Exploring mutations in a minibinder for adenylate kinase

The target is adenylate kinase from Rickettsia africae.

Target sequence: MIVIFLGPPGAGKGTQGKKIAKKINLPHIAIGDIFRTIIKTSTSEAELINNYVKQGELIPNEIVNQVIKNFLLSSEYKNGYILDGYPRNLEQAKFFESFIKEKIKIIYFDVSDELLIKRILGRYSCKNCGKIYNRYFLQPKTDNVCDVCGSSTFDYRKDDNEEVIKKRIEVYKTETYPLIDYYKNSGNFYIVNGSKSEQEIEIDIQKILKIN

Starting binder: DDERIFRAMFLGFDIADEAEGWTREELRLFRRIFRRRFRLMARDIRNPEKRRLFRALMDDLLDRFERLLR

This is the structural model for those sequences.
């Protein structure tokens, strides 16, 4: 089973990807995991990427695409996965389909811009265990005590201002519209209301994927 | 052109969102890659307002890696 999660930053793709992948015993693959894994291995691919970096050169798109292809075609992933953050545009979708012959399911997370902005601006985390909180939507049950590890140390990140967040959302939507048009009539494209609670969204995804 | 440059920054933010828990060597490498890549890309942006916003995005992305390295 190959499932693709689409949605803007702050839509909840990563959270749901990890939850669903654990439930169905398949890997959740985010685009960063692919590059992190390649760099950690002492392979010719890692050395090639490092040489471009050392020379101050941009990594060609063709190298990036080949790295993604080789990673996804490895025997570890032949039973399927949840893919998050790739493809992000029509060119990438066509490249992905050139080497993936299995039927894929596409789940698009629909969330209003106002809610996305609050999710991004309000986000903070436990420094000890990495549990994600939000000053608008999800605080620790005991003030200043992490629900998971009991730590009182939090990272209140100054990550974005509203102008930056709005541009990130705009850029994502500009890339996504052609991709949505490409998939919407495939019979394998599904929309989830990302404004619901995490539990409700999880149930909706389980129904789409026919998981008990 | 300018919108394609912003799209490349988009990949960087997806990677940064996943970078908590990475080793210090991984974090330093990706920060170096993104710093070099996006400095070059910023020079190609002709519209001054778009260039300013791109630099703000770049600074935000690099600051995420700086905080993780602390």
């Amino acid at each position: 089973m190959i499932v693709i999660f689409l949605g803007p930053p702050g839509a909840g793709k990563g959270t749901q990807g990890k939850k669903i992948a654990k439930k169905i015993n398949l890997p959740h693959i985010a685009i960063g995991d692919i590059f992190r894994t390649i760099i950690k291995t002492s392979t010719s691919e890692a050395e090639l990427i490092n040489n471009y970096v050392k020379q101050g050169e941009l990594i060609p798109n063709e190298i990036v695409n080949q790295v993604i292809k080789n990673f996804l075609l490895s025997s570890e992933y032949k039973n399927g996965y949840i893919l998050d953050g790739y493809p992000r545009n029509l060119e990438q979708a066509k490249f992905f389909e050139s080497f993936i012959k299995e039927k894929i399911k596409i789940i698009y997370f629909d969330v209003s811009d106002e809610l996305l902005i609050k999710r991004i601006l309000g986000r903070y985390s436990c420094k000890n265990c990495g549990k994600i909180y939000n000053r608008y939507f999800l605080q620790p049950k005991t003030d200043n005590v992490c629900d998971v590890c009991g730590s009182s140390t939090f990272d209140y990140r100054k990550d974005d201002n509203e102008e930056v967040i709005k541009k990130r959302i705009e850029v994502y939507k500009t890339e996504t519209y052609p991709l949505i048009d490409y998939y919407k009539n495939s019979g394998n494209f599904y929309i989830v209301n990302g404004s619901k609670s995490e539990q409700e969204i999880e149930i909706d995804i389980q129904k789409i994927l026919k998981i008990n | 052109d300018d919108e394609r440059i912003f799209r490349a920054m988009f990949l960087g933010f997806d990677i940064a969102d996943e970078a908590e828990g990475w080793t210090r060597e991984e974090l330093r490498l990706f920060r170096r890659i993104f710093r070099r890549r996006f400095r070059l890309m910023a020079r190609d942006i002709r519209n001054p307002e778009k260039r300013r916003l791109f630099r703000a995005l770049m600074d935000d992305l690099l600051d995420r890696f700086e905080r993780l390295l602390r």

Every structure and binding outcome here is computed rather than measured.

Problem: Binder Arg36, in helix 2, hydrogen bonds to the backbone of target Val53 and Lys54. What does R36E do?

Solution: Computed binding stays about level, and the starting binder remains the working design. Glu36 makes no lasting contact, which suggests those hydrogen bonds contribute little.

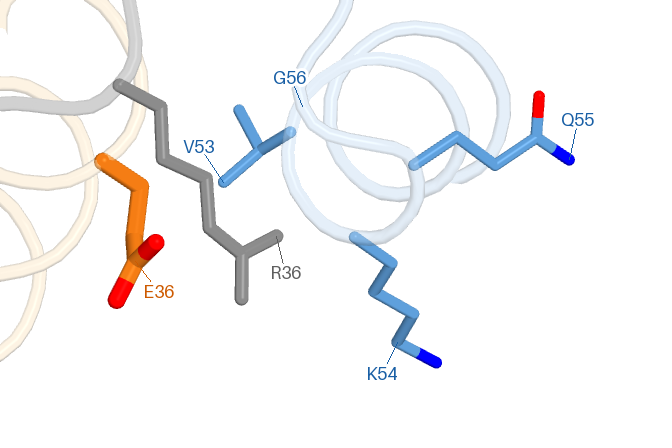
R36E near target Val53 and Lys54, with the old side chain gray, the new one orange and target residues blue. Here and below, any dashes link polar atoms that lie close in one sampled model; the description keeps to bonds found in a majority of the models.

Problem: In the binder's first helix, Ile5 has no consistent partner and Phe13 rests against target Arg168. How does I5Y/F13H fare?

Solution: Predicted affinity increases greatly, and this candidate becomes the working design. Tyr5 meets target Gly56, while His13 only grazes target Arg168. The binder also shifts, drawing its Phe10 toward target Lys167 and Arg168. Tyrosine's flat ring may suit the exposed backbone of a glycine, but neither mutation can be credited alone.

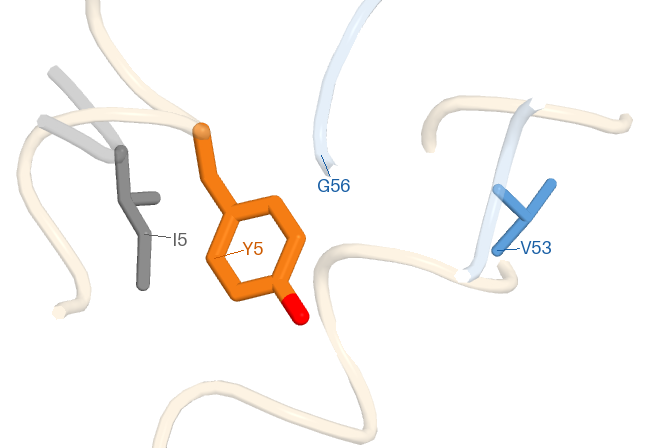
I5Y beside target Val53 and Gly56.

Problem: Binder Tyr5 now touches target Gly56, while Arg70, at the binder's end, has no regular contact. What comes of Y5D/R70H?

Solution: Computed binding goes down sharply, so both mutations are dropped. The binder cannot be placed reliably, leaving no contacts to read. Trading a ring for a short, charged side chain may be the cause, although R70H could share the blame.

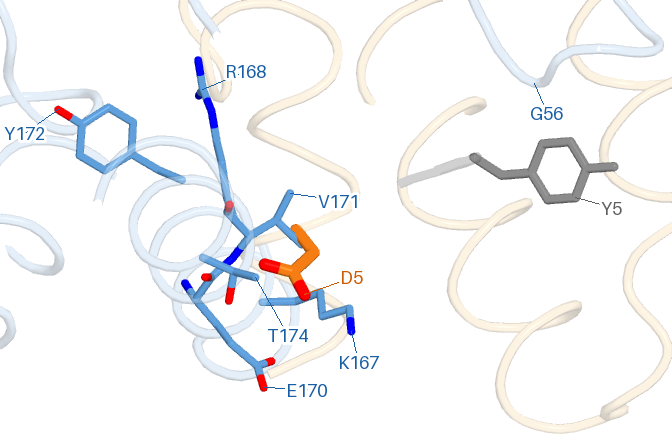
Y5D laid onto the working design's pose, with target residues including Gly56 and Lys167.

Problem: Binder Glu3, in helix 1, forms a salt bridge with target Lys167. What happens with E3Y?

Solution: The modelled interaction gets weaker, and Glu3 stays. Tyr3 reaches target Val171 and Thr174, but the binder moves, and its Tyr5 and Phe6 lose their respective contacts with target Gly56 and Lys167. The salt bridge may help hold this end of the helix in position.

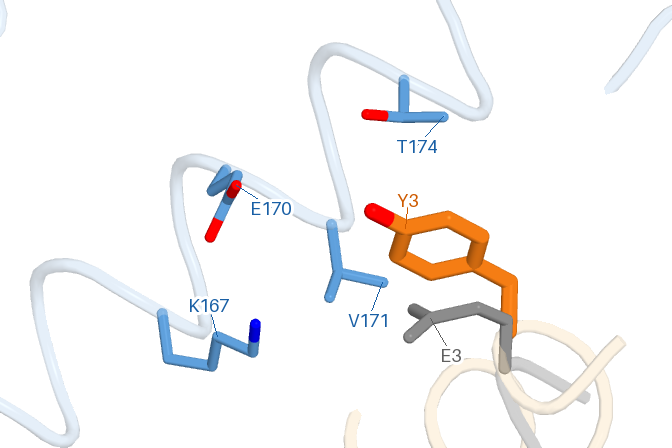
E3Y among target Lys167, Glu170, Val171 and Thr174.

Problem: Trp22, in the loop after the binder's first helix, lies against target Gly32 and Arg36. How does W22D compare?

Solution: It is predicted to diminish binding severely and is set aside. No trustworthy bound arrangement emerges. Tryptophan offers a broad surface to both backbone and arginine, and a small aspartate probably cannot replace that, even with a charge opposite to arginine's.

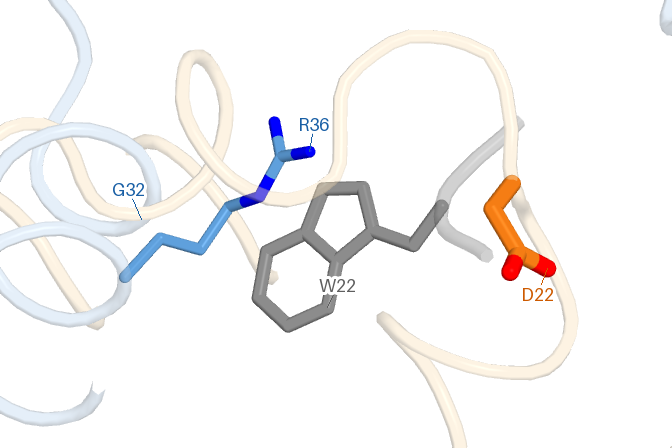
W22D superimposed on the working design's pose, by target Gly32 and Arg36.

Problem: In the working design, binder Arg36 leans on target Ile49. What is the effect of R36L?

Solution: Predicted affinity hardly moves, so the arginine is retained. Leu36 touches target Lys54 instead. With glutamate and leucine both tolerated, this position seems fairly indifferent to side-chain chemistry.

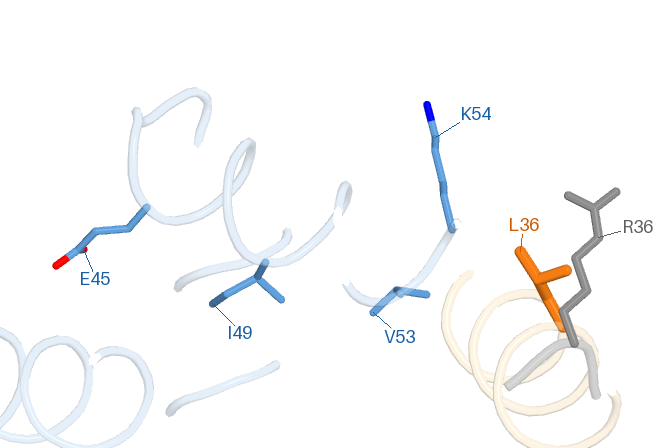
R36L with target Ile49, Val53 and Lys54.

Problem: Binder Asp44, in helix 2, has no stable contact with the target. What does D44R bring?

Solution: The modelled interaction gets stronger, and D44R joins the working design. Arg44 hydrogen bonds to the backbone of target Gln55 and Gly56. Binder Arg4 and Tyr5 settle against target Leu58 as binder Leu11 leaves it. The gain may reflect this broader rearrangement around the target loop more than the hydrogen bonds themselves.

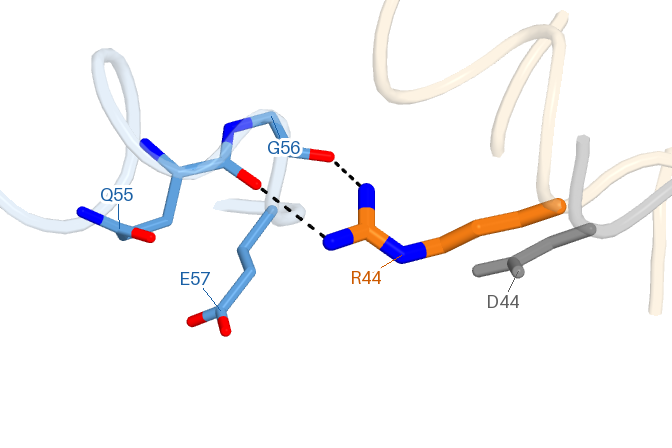
D44R alongside target Gln55, Gly56 and Glu57.

Problem: Binder Glu3 pairs with target Lys167, and binder Leu57, in helix 3, touches target Val164. Where does E3L/L57D lead?

Solution: Predicted affinity decreases steeply, and neither mutation is kept. The complex is too uncertain to inspect. Removing a salt bridge and putting a charge against a hydrophobic valine could each be costly, and this candidate cannot separate the two.

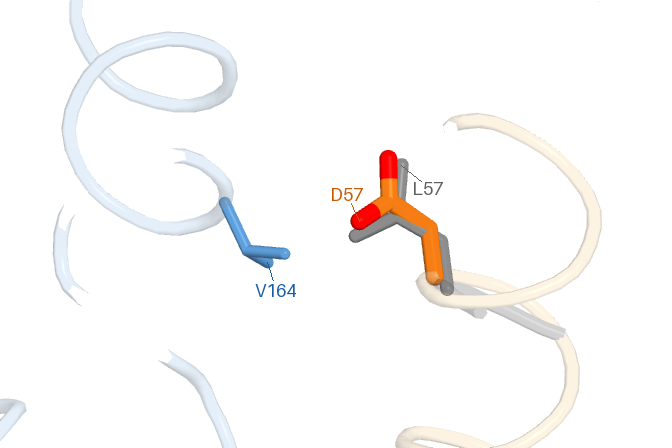
L57D overlaid on the working design's pose, next to target Val164.

Problem: Binder Glu26, in helix 2, makes salt bridges with target Arg36 and Lys40. What follows from E26Q?

Solution: Computed binding is essentially unchanged, and Glu26 remains. Gln26 still lies against target Arg36 and hydrogen bonds to it. That neutral contact may be an adequate substitute, since salt bridges exposed to water often add little.

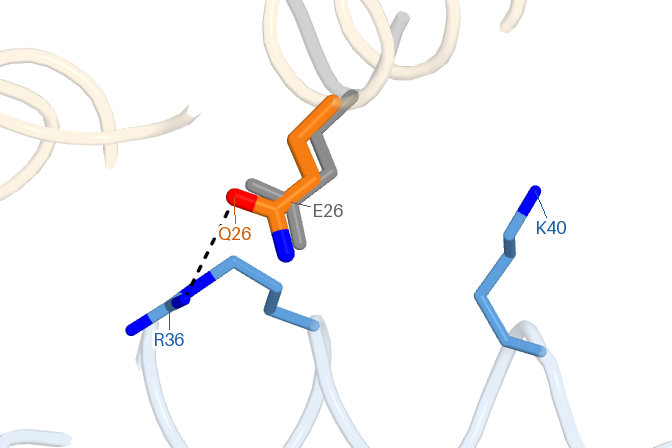
E26Q facing target Arg36 and Lys40.

Problem: Binder Asp60, in helix 3, sits near another negative charge, target Asp159. How does D60E turn out?

Solution: The modelled interaction is about as strong as before, so the mutation is not carried forward. The longer Glu60 forms a salt bridge with target Arg157 and a hydrogen bond with target Asn161. These favorable-looking contacts do not explain the flat result.

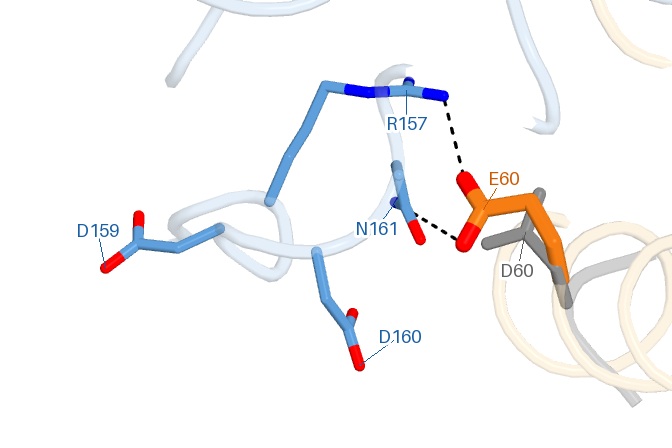
D60E near target Arg157, Asp159 and Asn161.

Problem: Binder Arg7, in helix 1, touches target Val171 and forms a salt bridge with target Glu175. What does R7A do?

Solution: Little changes in predicted affinity, and the working design keeps Arg7. Ala7 only brushes those two target residues, so the arginine's contacts appear dispensable. Alanine's preference for helices might also offset a small loss.

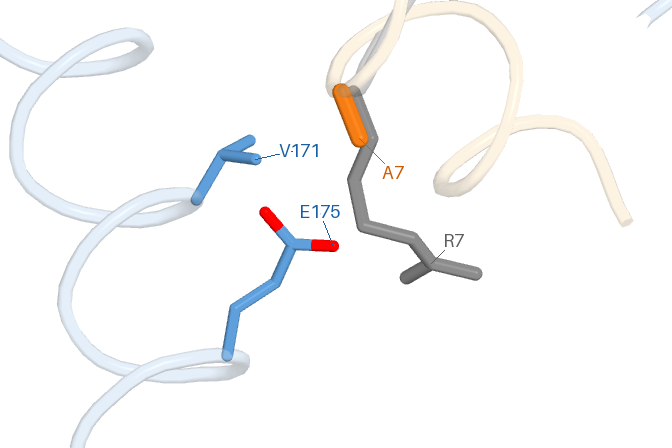
R7A opposite target Val171 and Glu175.

Problem: Binder Leu57 rests on target Val164. How does L57M fare?

Solution: This mutation is predicted to boost binding and enters the working design. Met57 keeps the contact with target Val164 and also reaches target Lys167, while binder Leu11 picks up target Phe35. A longer, flexible, nonpolar side chain probably fits better across the valine and the lysine's hydrocarbon stem.

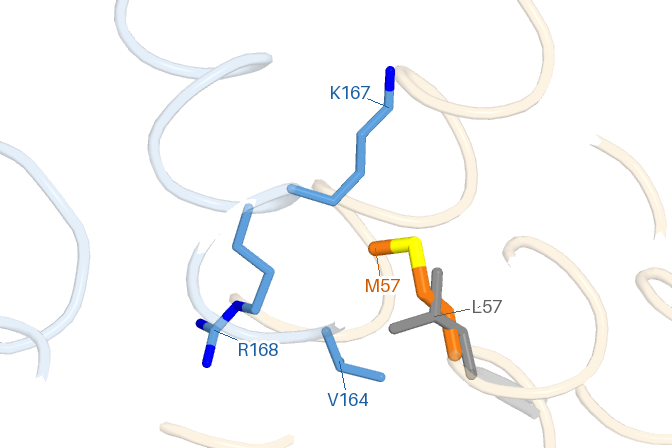
L57M with target Val164, Lys167 and Arg168.

Problem: Binder Arg44 hydrogen bonds to the backbone of target Gln55 and Gly56. What happens with R44E?

Solution: Computed binding holds roughly steady, and Arg44 stays. Glu44 has no persistent contact, so those hydrogen bonds look unnecessary here. Negative charge is evidently tolerated too, which leaves the earlier gain from D44R without a clear explanation.

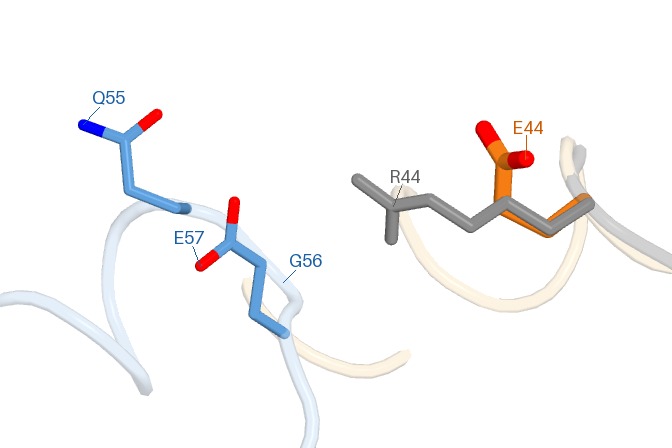
R44E beside target Gln55, Gly56 and Glu57.

Problem: Binder Glu3 pairs with target Lys167 but also lies near the like-charged target Glu170. What is the result of E3W?

Solution: It is expected to hurt binding badly and is discarded. Trp3 finds no lasting partner, binder Phe10 loses target Pro9, and binder Leu11 loses target Phe35. Together with E3Y, this suggests that the salt bridge outweighs any nearby repulsion, or that bulky rings fit poorly here.

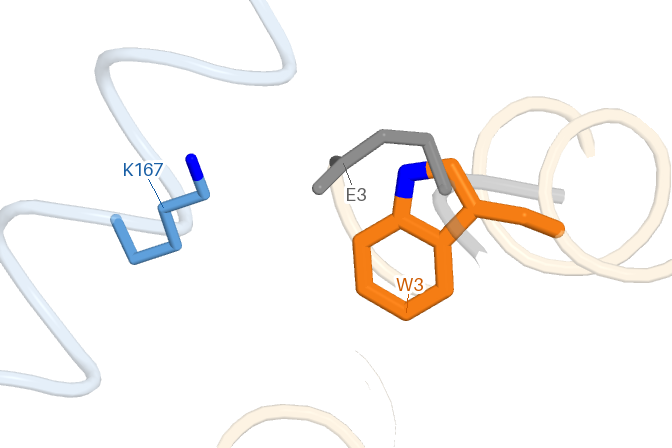
E3W next to target Lys167.

Problem: Binder Phe6, in helix 1, touches target Lys167, and binder Leu53, in helix 3, touches target Glu163 and Lys167. How does F6I/L53V compare?

Solution: Computed binding goes down, and the working design stands. Both new residues still meet target Lys167, but Val53 no longer reaches target Glu163, which now has binder Glu49's like charge nearby. Smaller, beta-branched side chains may cover this surface less well and are less suited to helices, though their separate effects are unknown.

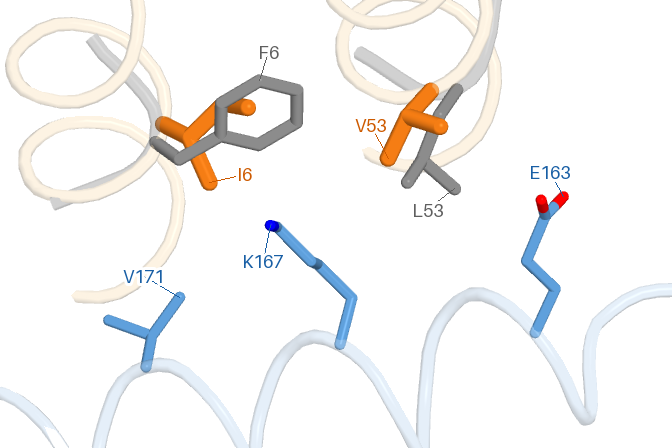
F6I/L53V with target Glu163, Lys167 and Val171.

The best design overall carries I5Y/F13H/D44R/L57M. Its predicted binding is far stronger than the starting binder's, and its interface is modelled with confidence.

Final binder: DDERYFRAMFLGHDIADEAEGWTREELRLFRRIFRRRFRLMARRIRNPEKRRLFRAMMDDLLDRFERLLR

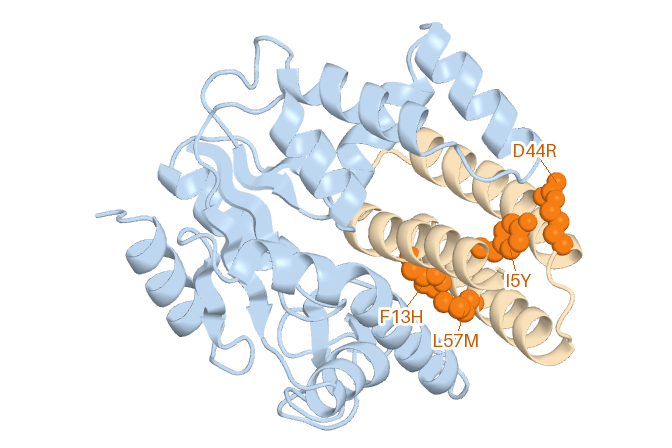
The whole final complex, with the target pale blue, the binder pale orange and side chains that differ from the start as orange spheres.

For this target, the predictions favor a binder that engages the helix bearing target Val164 and Lys167 with both charge and nonpolar surface. That means glutamate at binder position 3, methionine at 57, and phenylalanine and leucine kept as a pair at 6 and 53. They also favor tryptophan at binder position 22, against target Gly32 and Arg36. Binder Tyr5, by target Leu58, and binder His13, by target Arg168, are supported only as a combination. At binder position 44, arginine is preferred to aspartate, though glutamate does about as well as arginine.

In the final model, binder Phe10 and Leu11 supply central hydrophobic contacts, while binder Asp14 and Asp17 pair with target arginines, but none of these is tested by mutation. Binder positions 7, 26, 36 and 60 tolerate the substitutions tried, so a salt bridge or hydrogen bond alone is a poor guide to importance. The predictions argue most clearly against aromatic rings at binder position 3 and aspartate at 22, and, with evidence only from paired mutations, against aspartate at 5 or 57.